We start with the target, a CENP-V/GFA domain-containing protein from Agaricaceae, a family of fungi. The sequence we work with may be a single domain of it.

Target sequence: MSTVKPGTCLCKTIRYEVTGDPFHYVLCHCDNCKRAAGSAFMAHSYWKPEQLKITQGEPSIRHYSDNDTQSGNTIIRSFCFICGSSLFVKAAKGDFMIAQPGAIEGHQAWTPKKEVFAESRAAWLRDIAFASNKAKL

The binder is a nanobody, a single antibody domain that reaches its target mostly through three loops, CDR1, CDR2 and CDR3. Residues are numbered straight along each chain, not by an antibody scheme.

Starting binder: QVQLQESGGGLVQAGGSLRLSCAASGITVRLDTLAWYRQTPGKQRERIAIISRDGRTKYVDSVKGRFTISRDDAKNTMYLQMNSLIPEDTAVYYCNLEPQDPFIPEDFWGRGTQVTVSS

The predicted pose of the binder on its target:
Amino acid sequence: MSTVKPGTCLCKTIRYEVTGDPFHYVLCHCDNCKRAAGSAFMAHSYWKPEQLKITQGEPSIRHYSDNDTQSGNTIIRSFCFICGSSLFVKAAKGDFMIAQPGAIEGHQAWTPKKEVFAESRAAWLRDIAFASNKAKL
Amino acid sequence: QVQLQESGGGLVQAGGSLRLSCAASGITVRLDTLAWYRQTPGKQRERIAIISRDGRTKYVDSVKGRFTISRDDAKNTMYLQMNSLIPEDTAVYYCNLEPQDPFIPEDFWGRGTQVTVSS
Repeated sequence: MSTVKPGTCLCKTIRYEVTGDPFHYVLCHCDNCKRAAGSAFMAHSYWKPEQLKITQGEPSIRHYSDNDTQSGNTIIRSFCFICGSSLFVKAAKGDFMIAQPGAIEGHQAWTPKKEVFAESRAAWLRDIAFASNKAKL
Repeated sequence: QVQLQESGGGLVQAGGSLRLSCAASGITVRLDTLAWYRQTPGKQRERIAIISRDGRTKYVDSVKGRFTISRDDAKNTMYLQMNSLIPEDTAVYYCNLEPQDPFIPEDFWGRGTQVTVSS
């Protein structure tokens, strides 16, 4: 929990730091996450407020309020307006932030713990290893 | 507060049937993955059946063909129909709700109901 690692958008205008490891890691297969990521899923690493600090480029961050979610909750999706990188996801409730792990140095060491909306998972994603045995069913 | 309440457990002779129910309050189950687990003394809790929000099911081999998980989202309730029971099915059975909302990271659990299958 003491190691500081950098995170950046593609163009490197936006920079942030994370401290330690994420306290949760989830793959989301919902359609909104796929559209926002431009991918078969969106990876979510979970950070307490004291674990994540924006260090550069905060004025280049834009926010989209996604009110059309399957949960009914409003989701704020943050991205770089210069390069389009999706960076953070936040809800009004709770005091934690979700960051896309692919932007963070050292993310390869983290293993997802679960997936959500698995009924929307692309069929070719058959062999995902998770940190817990829940996914073996 | 989210609460899950199991019912329908008890003592049954081998070959018999039981139907377990799990009623949820404080949360709507409609969007969520629901599961049954069981635990025998000295062993880890095992997930034996899962049902997704769209109704697809999966089972461990030891119960496949004998147990059926179902959900009734209008009643905010899930079920486990257990047929052809054998003494090896004796365990505490727990219902489990896995939220699909990424901002609810923890699962919710019932307190468990004892099922005892006598030979």

Now the site. On the target, I75, V89, A91, F96 and I98 form a largely nonpolar patch, with K90 among them, and the binder's F103, in CDR3, sits against it. Around that patch the target turns polar and charged. K114 pairs with the binder's D107, and E119 pairs with R53 from CDR2. The target's L137 meets R47 and I50 of the binder.

Keep one thing in mind throughout: the structures are computed, and the effect of each sequence change is inferred from how favorably a prediction model rates the interface, not from a measurement. Each step below is compared with the template, the best design so far.

## Step 1: P105V

If we introduce P105V, what we will see is tighter predicted binding. Position 105 is in CDR3, and in the starting design its proline touches only H24 of the target. The valine reaches F23, H24, Y46 and F96. Elsewhere, the backbone of the binder's P99 picks up a hydrogen bond to K114. A likely reason for the gain is that valine offers a nonpolar side chain to a surface with aromatic residues in it. The substitution is carried forward, so V105 is now part of the template.

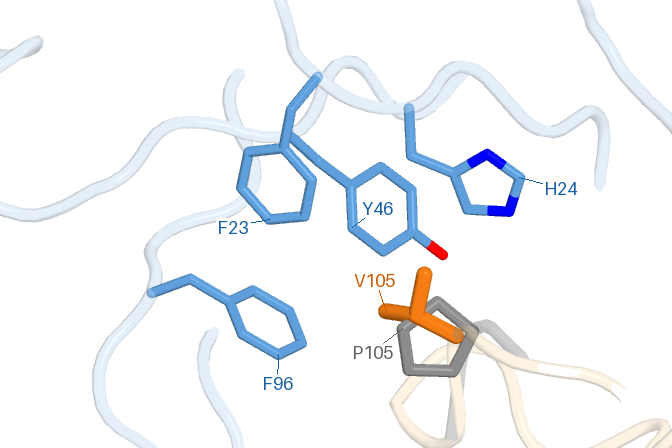
P105V with the target's F23, H24, Y46 and F96; the old side chain is gray, the new one orange and the target's residues blue. Here and below, any dashes link polar atoms that lie close in one sampled model; the description keeps to bonds found in a majority of the models.

## Step 2: L31D and P102I

The verdict on L31D with P102I is improved predicted binding. Position 31, in CDR1, touches the target only lightly: leucine grazes Q70 and S71, and aspartate grazes Q70 alone. Position 102, in CDR3, changes more. Proline has just a backbone hydrogen bond to Y46; isoleucine keeps that bond and adds contact with H44 and I98. The larger nonpolar side chain may help here, but the two substitutions arrive together, so neither can claim the gain alone. Both go into the template.

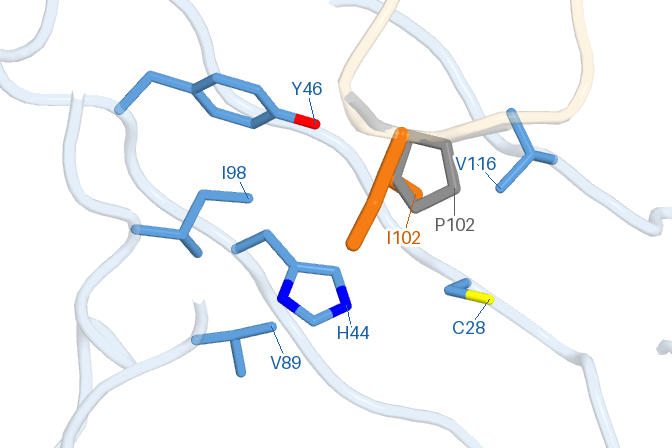
P102I with the target's C28, H44, Y46, V89, I98 and V116.

## Step 3: P99Y and F103Y

As a result of P99Y and F103Y, predicted affinity toward the target is lost, and by a large margin. Both positions are in CDR3. In the template, P99 sits lightly against K114 and V116, while F103 covers the nonpolar patch from I75 to I98. With both tyrosines in, the model no longer places either side chain reliably, so there are no new contacts to read. Tyrosine at 103 would bring a polar hydroxyl to a mostly nonpolar patch, which may be part of the problem, though the pair can't be separated. The template keeps P99 and F103.

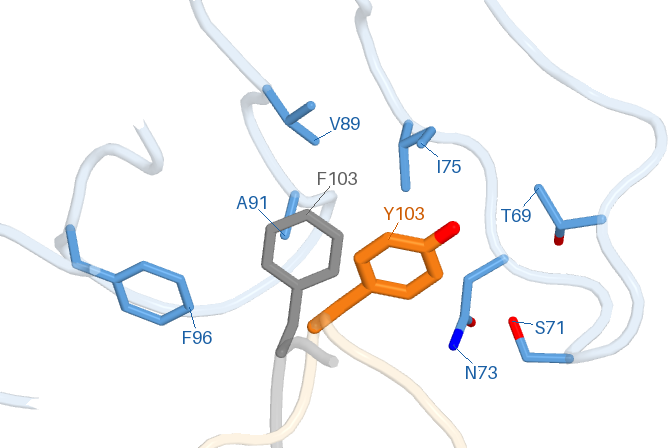
F103Y with the target's T69, S71, N73, I75, V89, A91 and F96.

## Step 4: S52N and D107I

If S52N and D107I are introduced into the binder, binding to the target is predicted to weaken. S52, in CDR2, rests against E119, and asparagine loses that contact. D107, near the end of CDR3, forms a salt bridge with K114, and isoleucine has no lasting contact at all. R53 does regain contact with E119, but K58 lets go of L137. An uncharged side chain can't form a salt bridge with a lysine, so D107I is a reasonable suspect, not a proven one. The template stays as it is.

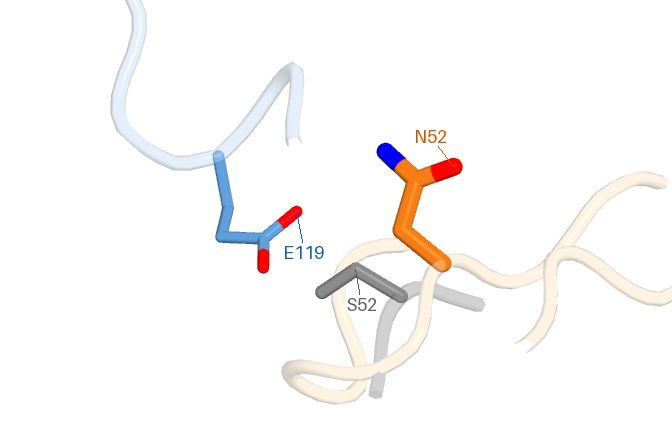
S52N with the target's E119.

## Step 5: D32N and T33V

With D32N and T33V in place, the target is predicted to be engaged better than by the template. Here is the puzzle: both residues are in CDR1, and neither has a steady contact with the target, before or after. The only listed change is a loss, the salt bridge between the binder's D107 and K114. So the contacts don't explain this gain, and we should leave it unexplained. Both substitutions are carried forward, and N32 and V33 join the template.

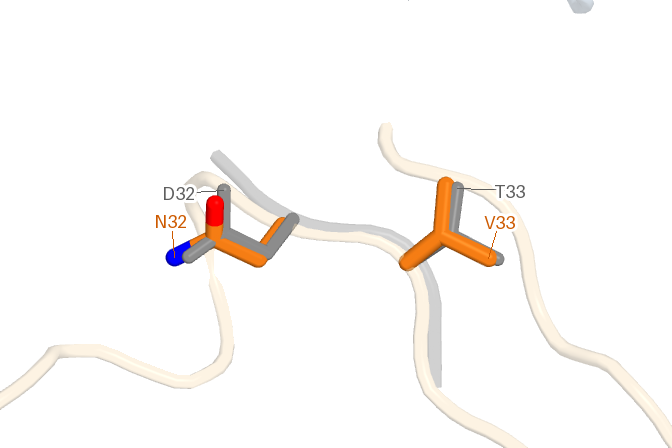
D32N and T33V, with no target residue close enough to be drawn.

## Step 6: D31L

Looked at D31L today. Predicted call: does nothing to binding. This puts back the leucine that the starting design has in CDR1. The aspartate has no steady partner on the target, and the leucine only brushes Q70. With so little contact either way, a flat result is no surprise. It also suggests that L31D did little in step 2 and that P102I mattered more there, although the template has changed since. D31 stays.

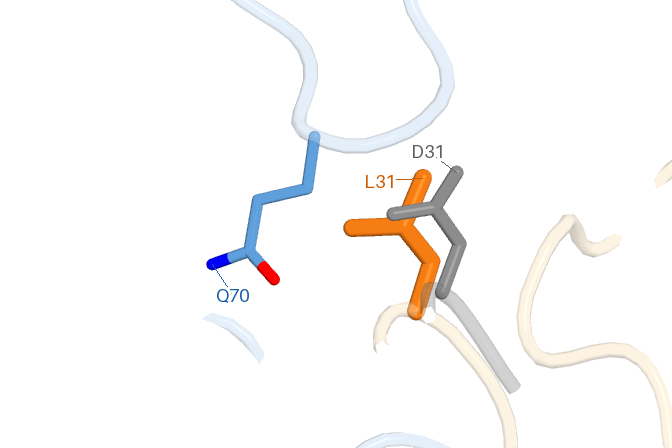
D31L with the target's Q70.

## Step 7: I102L

If we introduce I102L, what we will see is steady predicted binding. The isoleucine in CDR3 lies against H44 and I98 and has its backbone hydrogen bond to Y46. Leucine keeps all of that and adds V26, while the P99 backbone loses its hydrogen bond to K114. The two side chains are both nonpolar and much the same size, which fits the even result. The template keeps I102.

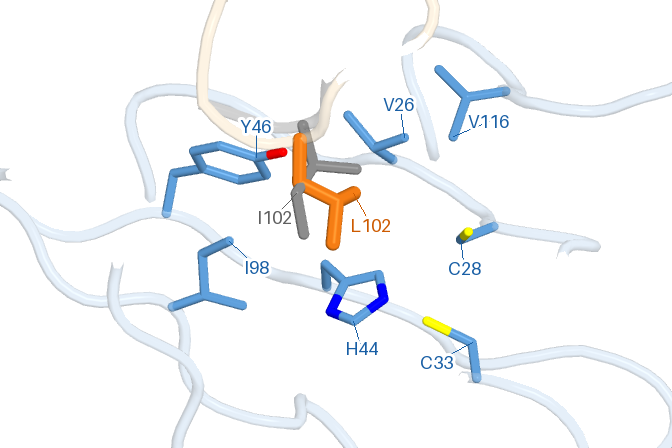
I102L with the target's V26, C28, C33, H44, Y46, I98 and V116.

## Step 8: R53W and Q100V

The verdict on R53W with Q100V is strongly reduced predicted binding. In the template, R53 of CDR2 touches F117 and E119 and forms a salt bridge with E119. Q100 of CDR3 lies along V116 and F117, and its side chain hydrogen-bonds to the backbone of F117. Tryptophan and valine each keep contact with F117 only. Neither can replace the polar partnership it displaces, and that probably costs the design, but we can't say how the loss divides between them. Both substitutions are dropped.

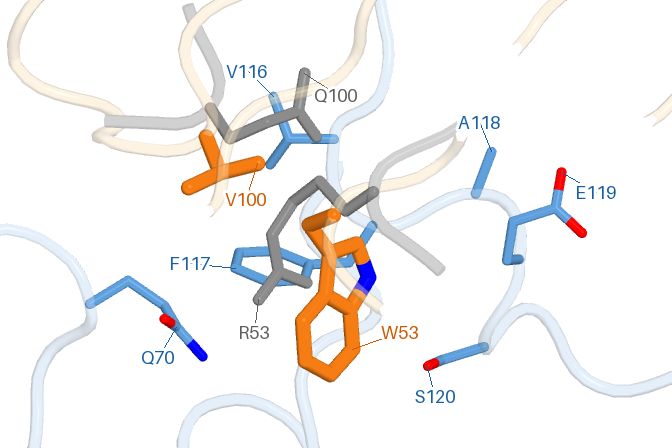
R53W and Q100V with the target's Q70, V116, F117, A118, E119 and S120.

## Step 9: I102F

As a result of I102F, predicted affinity toward the target is neither gained nor lost. That is worth a pause, because the contact list grows. Phenylalanine keeps H44, I98 and the backbone bond to Y46, then adds C28, C33, V89 and V116. More neighbors don't bring better predicted binding here. What isoleucine, leucine and phenylalanine share is a nonpolar side chain, and that may be all this position needs. I102 remains in the template.

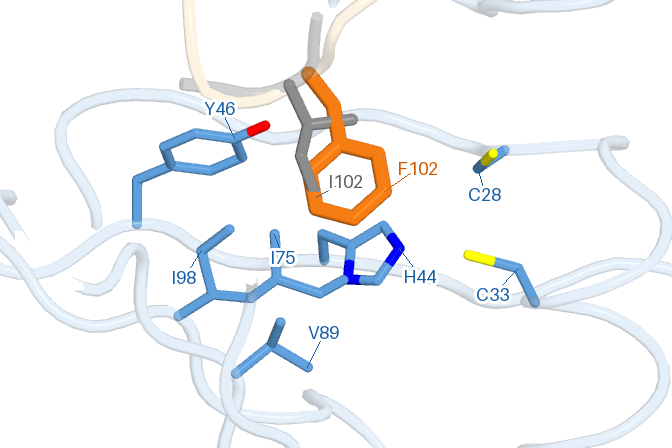
I102F with the target's C28, C33, H44, Y46, I75, V89 and I98.

## Step 10: D31L and E98D

If D31L and E98D are introduced into the binder, binding to the target is predicted to stay about the same. Leucine at 31 again only skims Q70. At 98, in CDR3, the glutamate of the template has a salt bridge with K134; the shorter aspartate pairs with K114 instead. The negative charge survives and still finds a lysine, which likely explains why so little changes. The template is kept.

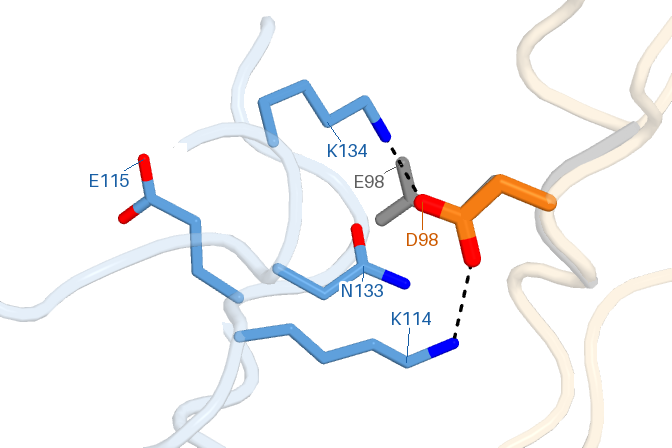
E98D with the target's K114, E115, N133 and K134.

## Step 11: F103L and D107E

With F103L and D107E in place, the target is predicted to be engaged as well as by the template. Leucine keeps I75, K90 and A91 but gives up V89, F96 and I98. D107, which now forms a salt bridge with K134, becomes a glutamate with no steady contact. The P99 backbone bond to K114 goes too. On contacts alone we might expect a drop, and nothing in them says why there is none. Leucine is at least still nonpolar, and glutamate still acidic. Neither substitution is adopted.

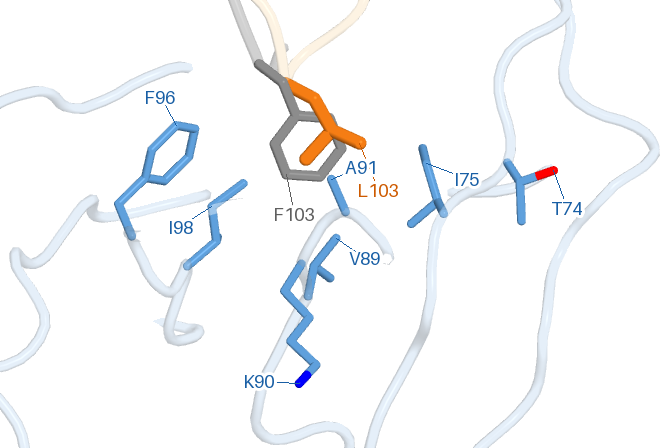
F103L with the target's T74, I75, V89, K90, A91, F96 and I98.

## Step 12: S52G and I102L

Looked at S52G and I102L today. Predicted call: does nothing to binding. S52 has no steady contact in the current template, and glycine just grazes L137. L102 does what it did alone, adding V26 while the P99 backbone bond to K114 disappears. E98 also moves into contact with K114. Position 52 sits loosely against the target, so a small change there plausibly matters little. The template stands.

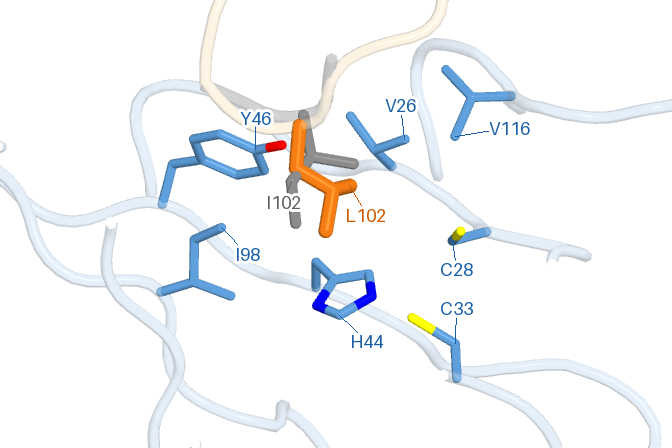
I102L with the target's V26, C28, C33, H44, Y46, I98 and V116.

## Step 13: F103D

If we introduce F103D, what we will see is looser predicted binding. This one is a single substitution, so the reading is cleaner. Phenylalanine touches six target residues; aspartate holds on to A91 alone. D101 also loses its hydrogen bond to N73, and new contact between E98 and K114 doesn't make up for it. A charged side chain is a poor match for a mostly nonpolar patch, the likely reason for the drop. F103 stays.

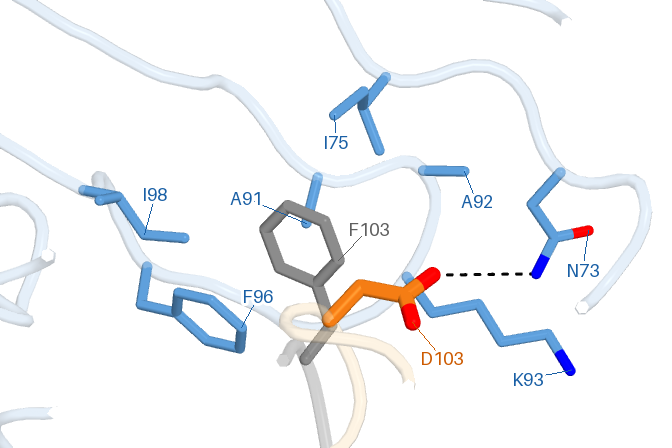
F103D with the target's N73, I75, A91, A92, K93, F96 and I98.

## Step 14: P99F and I102T

The verdict on P99F with I102T is strongly reduced predicted binding. The template has the P99 backbone bonded to K114 and I102 set against H44 and I98. After the change, neither new side chain has a position we can trust. Threonine is smaller and more polar than isoleucine, which may suit this nonpolar contact badly, but phenylalanine at 99 could equally be to blame. Neither goes forward.

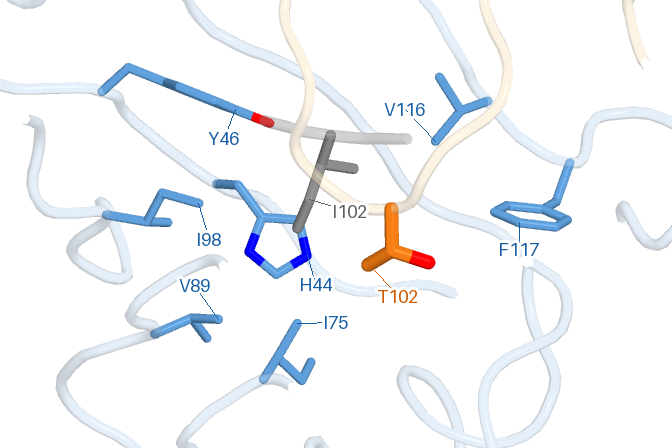
I102T with the target's H44, Y46, I75, V89, I98, V116 and F117.

## Step 15: R53N and E98Q

As a result of R53N and E98Q, predicted affinity toward the target is lost. Asparagine at 53 has only faint contact with F117 and E119, and the salt bridge to E119 is gone. Glutamine at 98 gives up the salt bridge to K134 and just grazes K114. R56 gains contact with E119, and D107 pairs with K114, yet the predicted binding still falls. Both substitutions remove a charge that faces its opposite on the target, a likely cause. The template is unchanged.

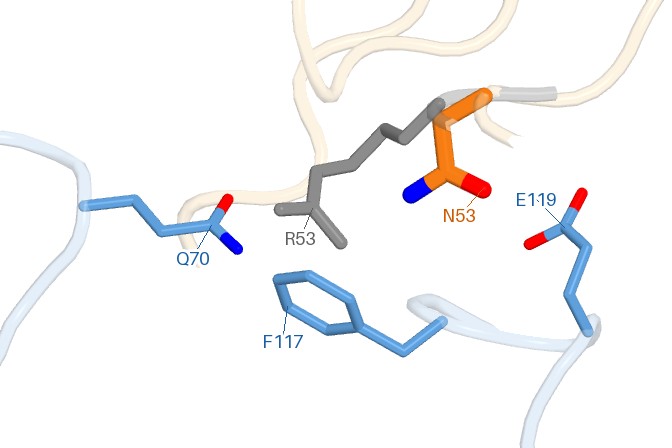
R53N with the target's Q70, F117 and E119.

## Step 16: E98Y and D101E

If E98Y and D101E are introduced into the binder, binding to the target is predicted to weaken. Tyrosine at 98 lies against K114 and hydrogen-bonds to the backbone of E115, but the salt bridge to K134 is lost. At 101, also in CDR3, the longer glutamate trades a hydrogen bond to N73 for one to S71. D107 pairs with K114 as well. Losing the negative charge at 98 may matter most, though the pair leaves that open. Both are set aside.

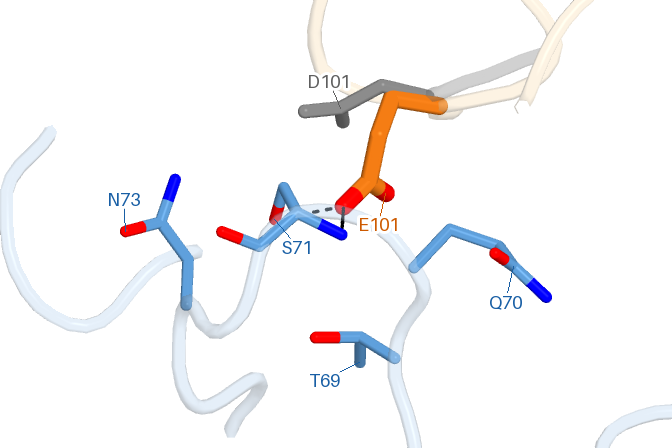
D101E with the target's T69, Q70, S71 and N73.

## The final design

The best design overall is the template as it stands after step 5, carrying L31D, D32N, T33V, P102I and P105V. It is predicted to bind far better than the starting design, and the model is moderately confident in its interface. Whether it binds in reality is unknown.

Final binder: QVQLQESGGGLVQAGGSLRLSCAASGITVRDNVLAWYRQTPGKQRERIAIISRDGRTKYVDSVKGRFTISRDDAKNTMYLQMNSLIPEDTAVYYCNLEPQDIFIVEDFWGRGTQVTVSS

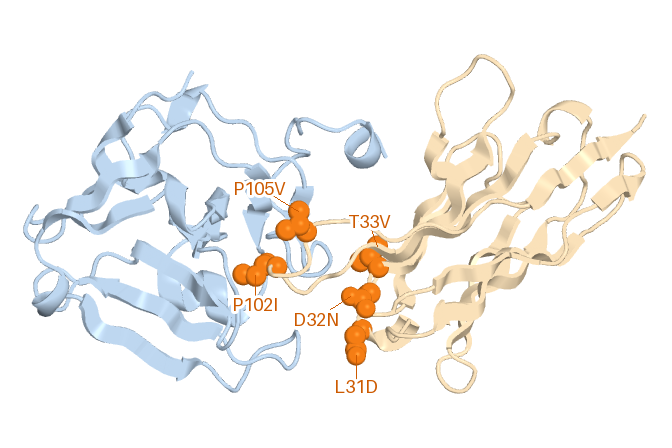
The whole final complex, with the target pale blue, the binder pale orange and the side chains that differ from the start shown as orange spheres.

## What this target wants from a binder

The predictions favor a nonpolar CDR3 core flanked by charges that match the target's. At 103, keep a nonpolar side chain against I75, A91 and their neighbors: phenylalanine serves well, leucine holds up in a pair, and aspartate alone does harm. At 102, isoleucine, leucine and phenylalanine come out level, so extra size buys nothing. At 105, valine is favored over proline.

Around that core, charge seems to count. Arginine at 53 suits E119, and both designs that replace it lose. An acid at 98 suits the lysines K114 and K134: aspartate is tolerated, while glutamine and tyrosine appear only in losing pairs. An acid at 107 looks sensible too, but the evidence is thinner. Glutamine at 100 is worth keeping for its bond to the backbone of F117, though its one replacement was tried only alongside a change at 53.

What to avoid, then, is negative charge at 103, and probably the loss of charge at 53 or 98. Be wary of large aromatics at 99, since both designs that try one fall far, each with a second substitution that shares the suspicion. Position 31 is permissive. And the gain from N32 and V33 reminds us that contacts don't account for everything the model predicts.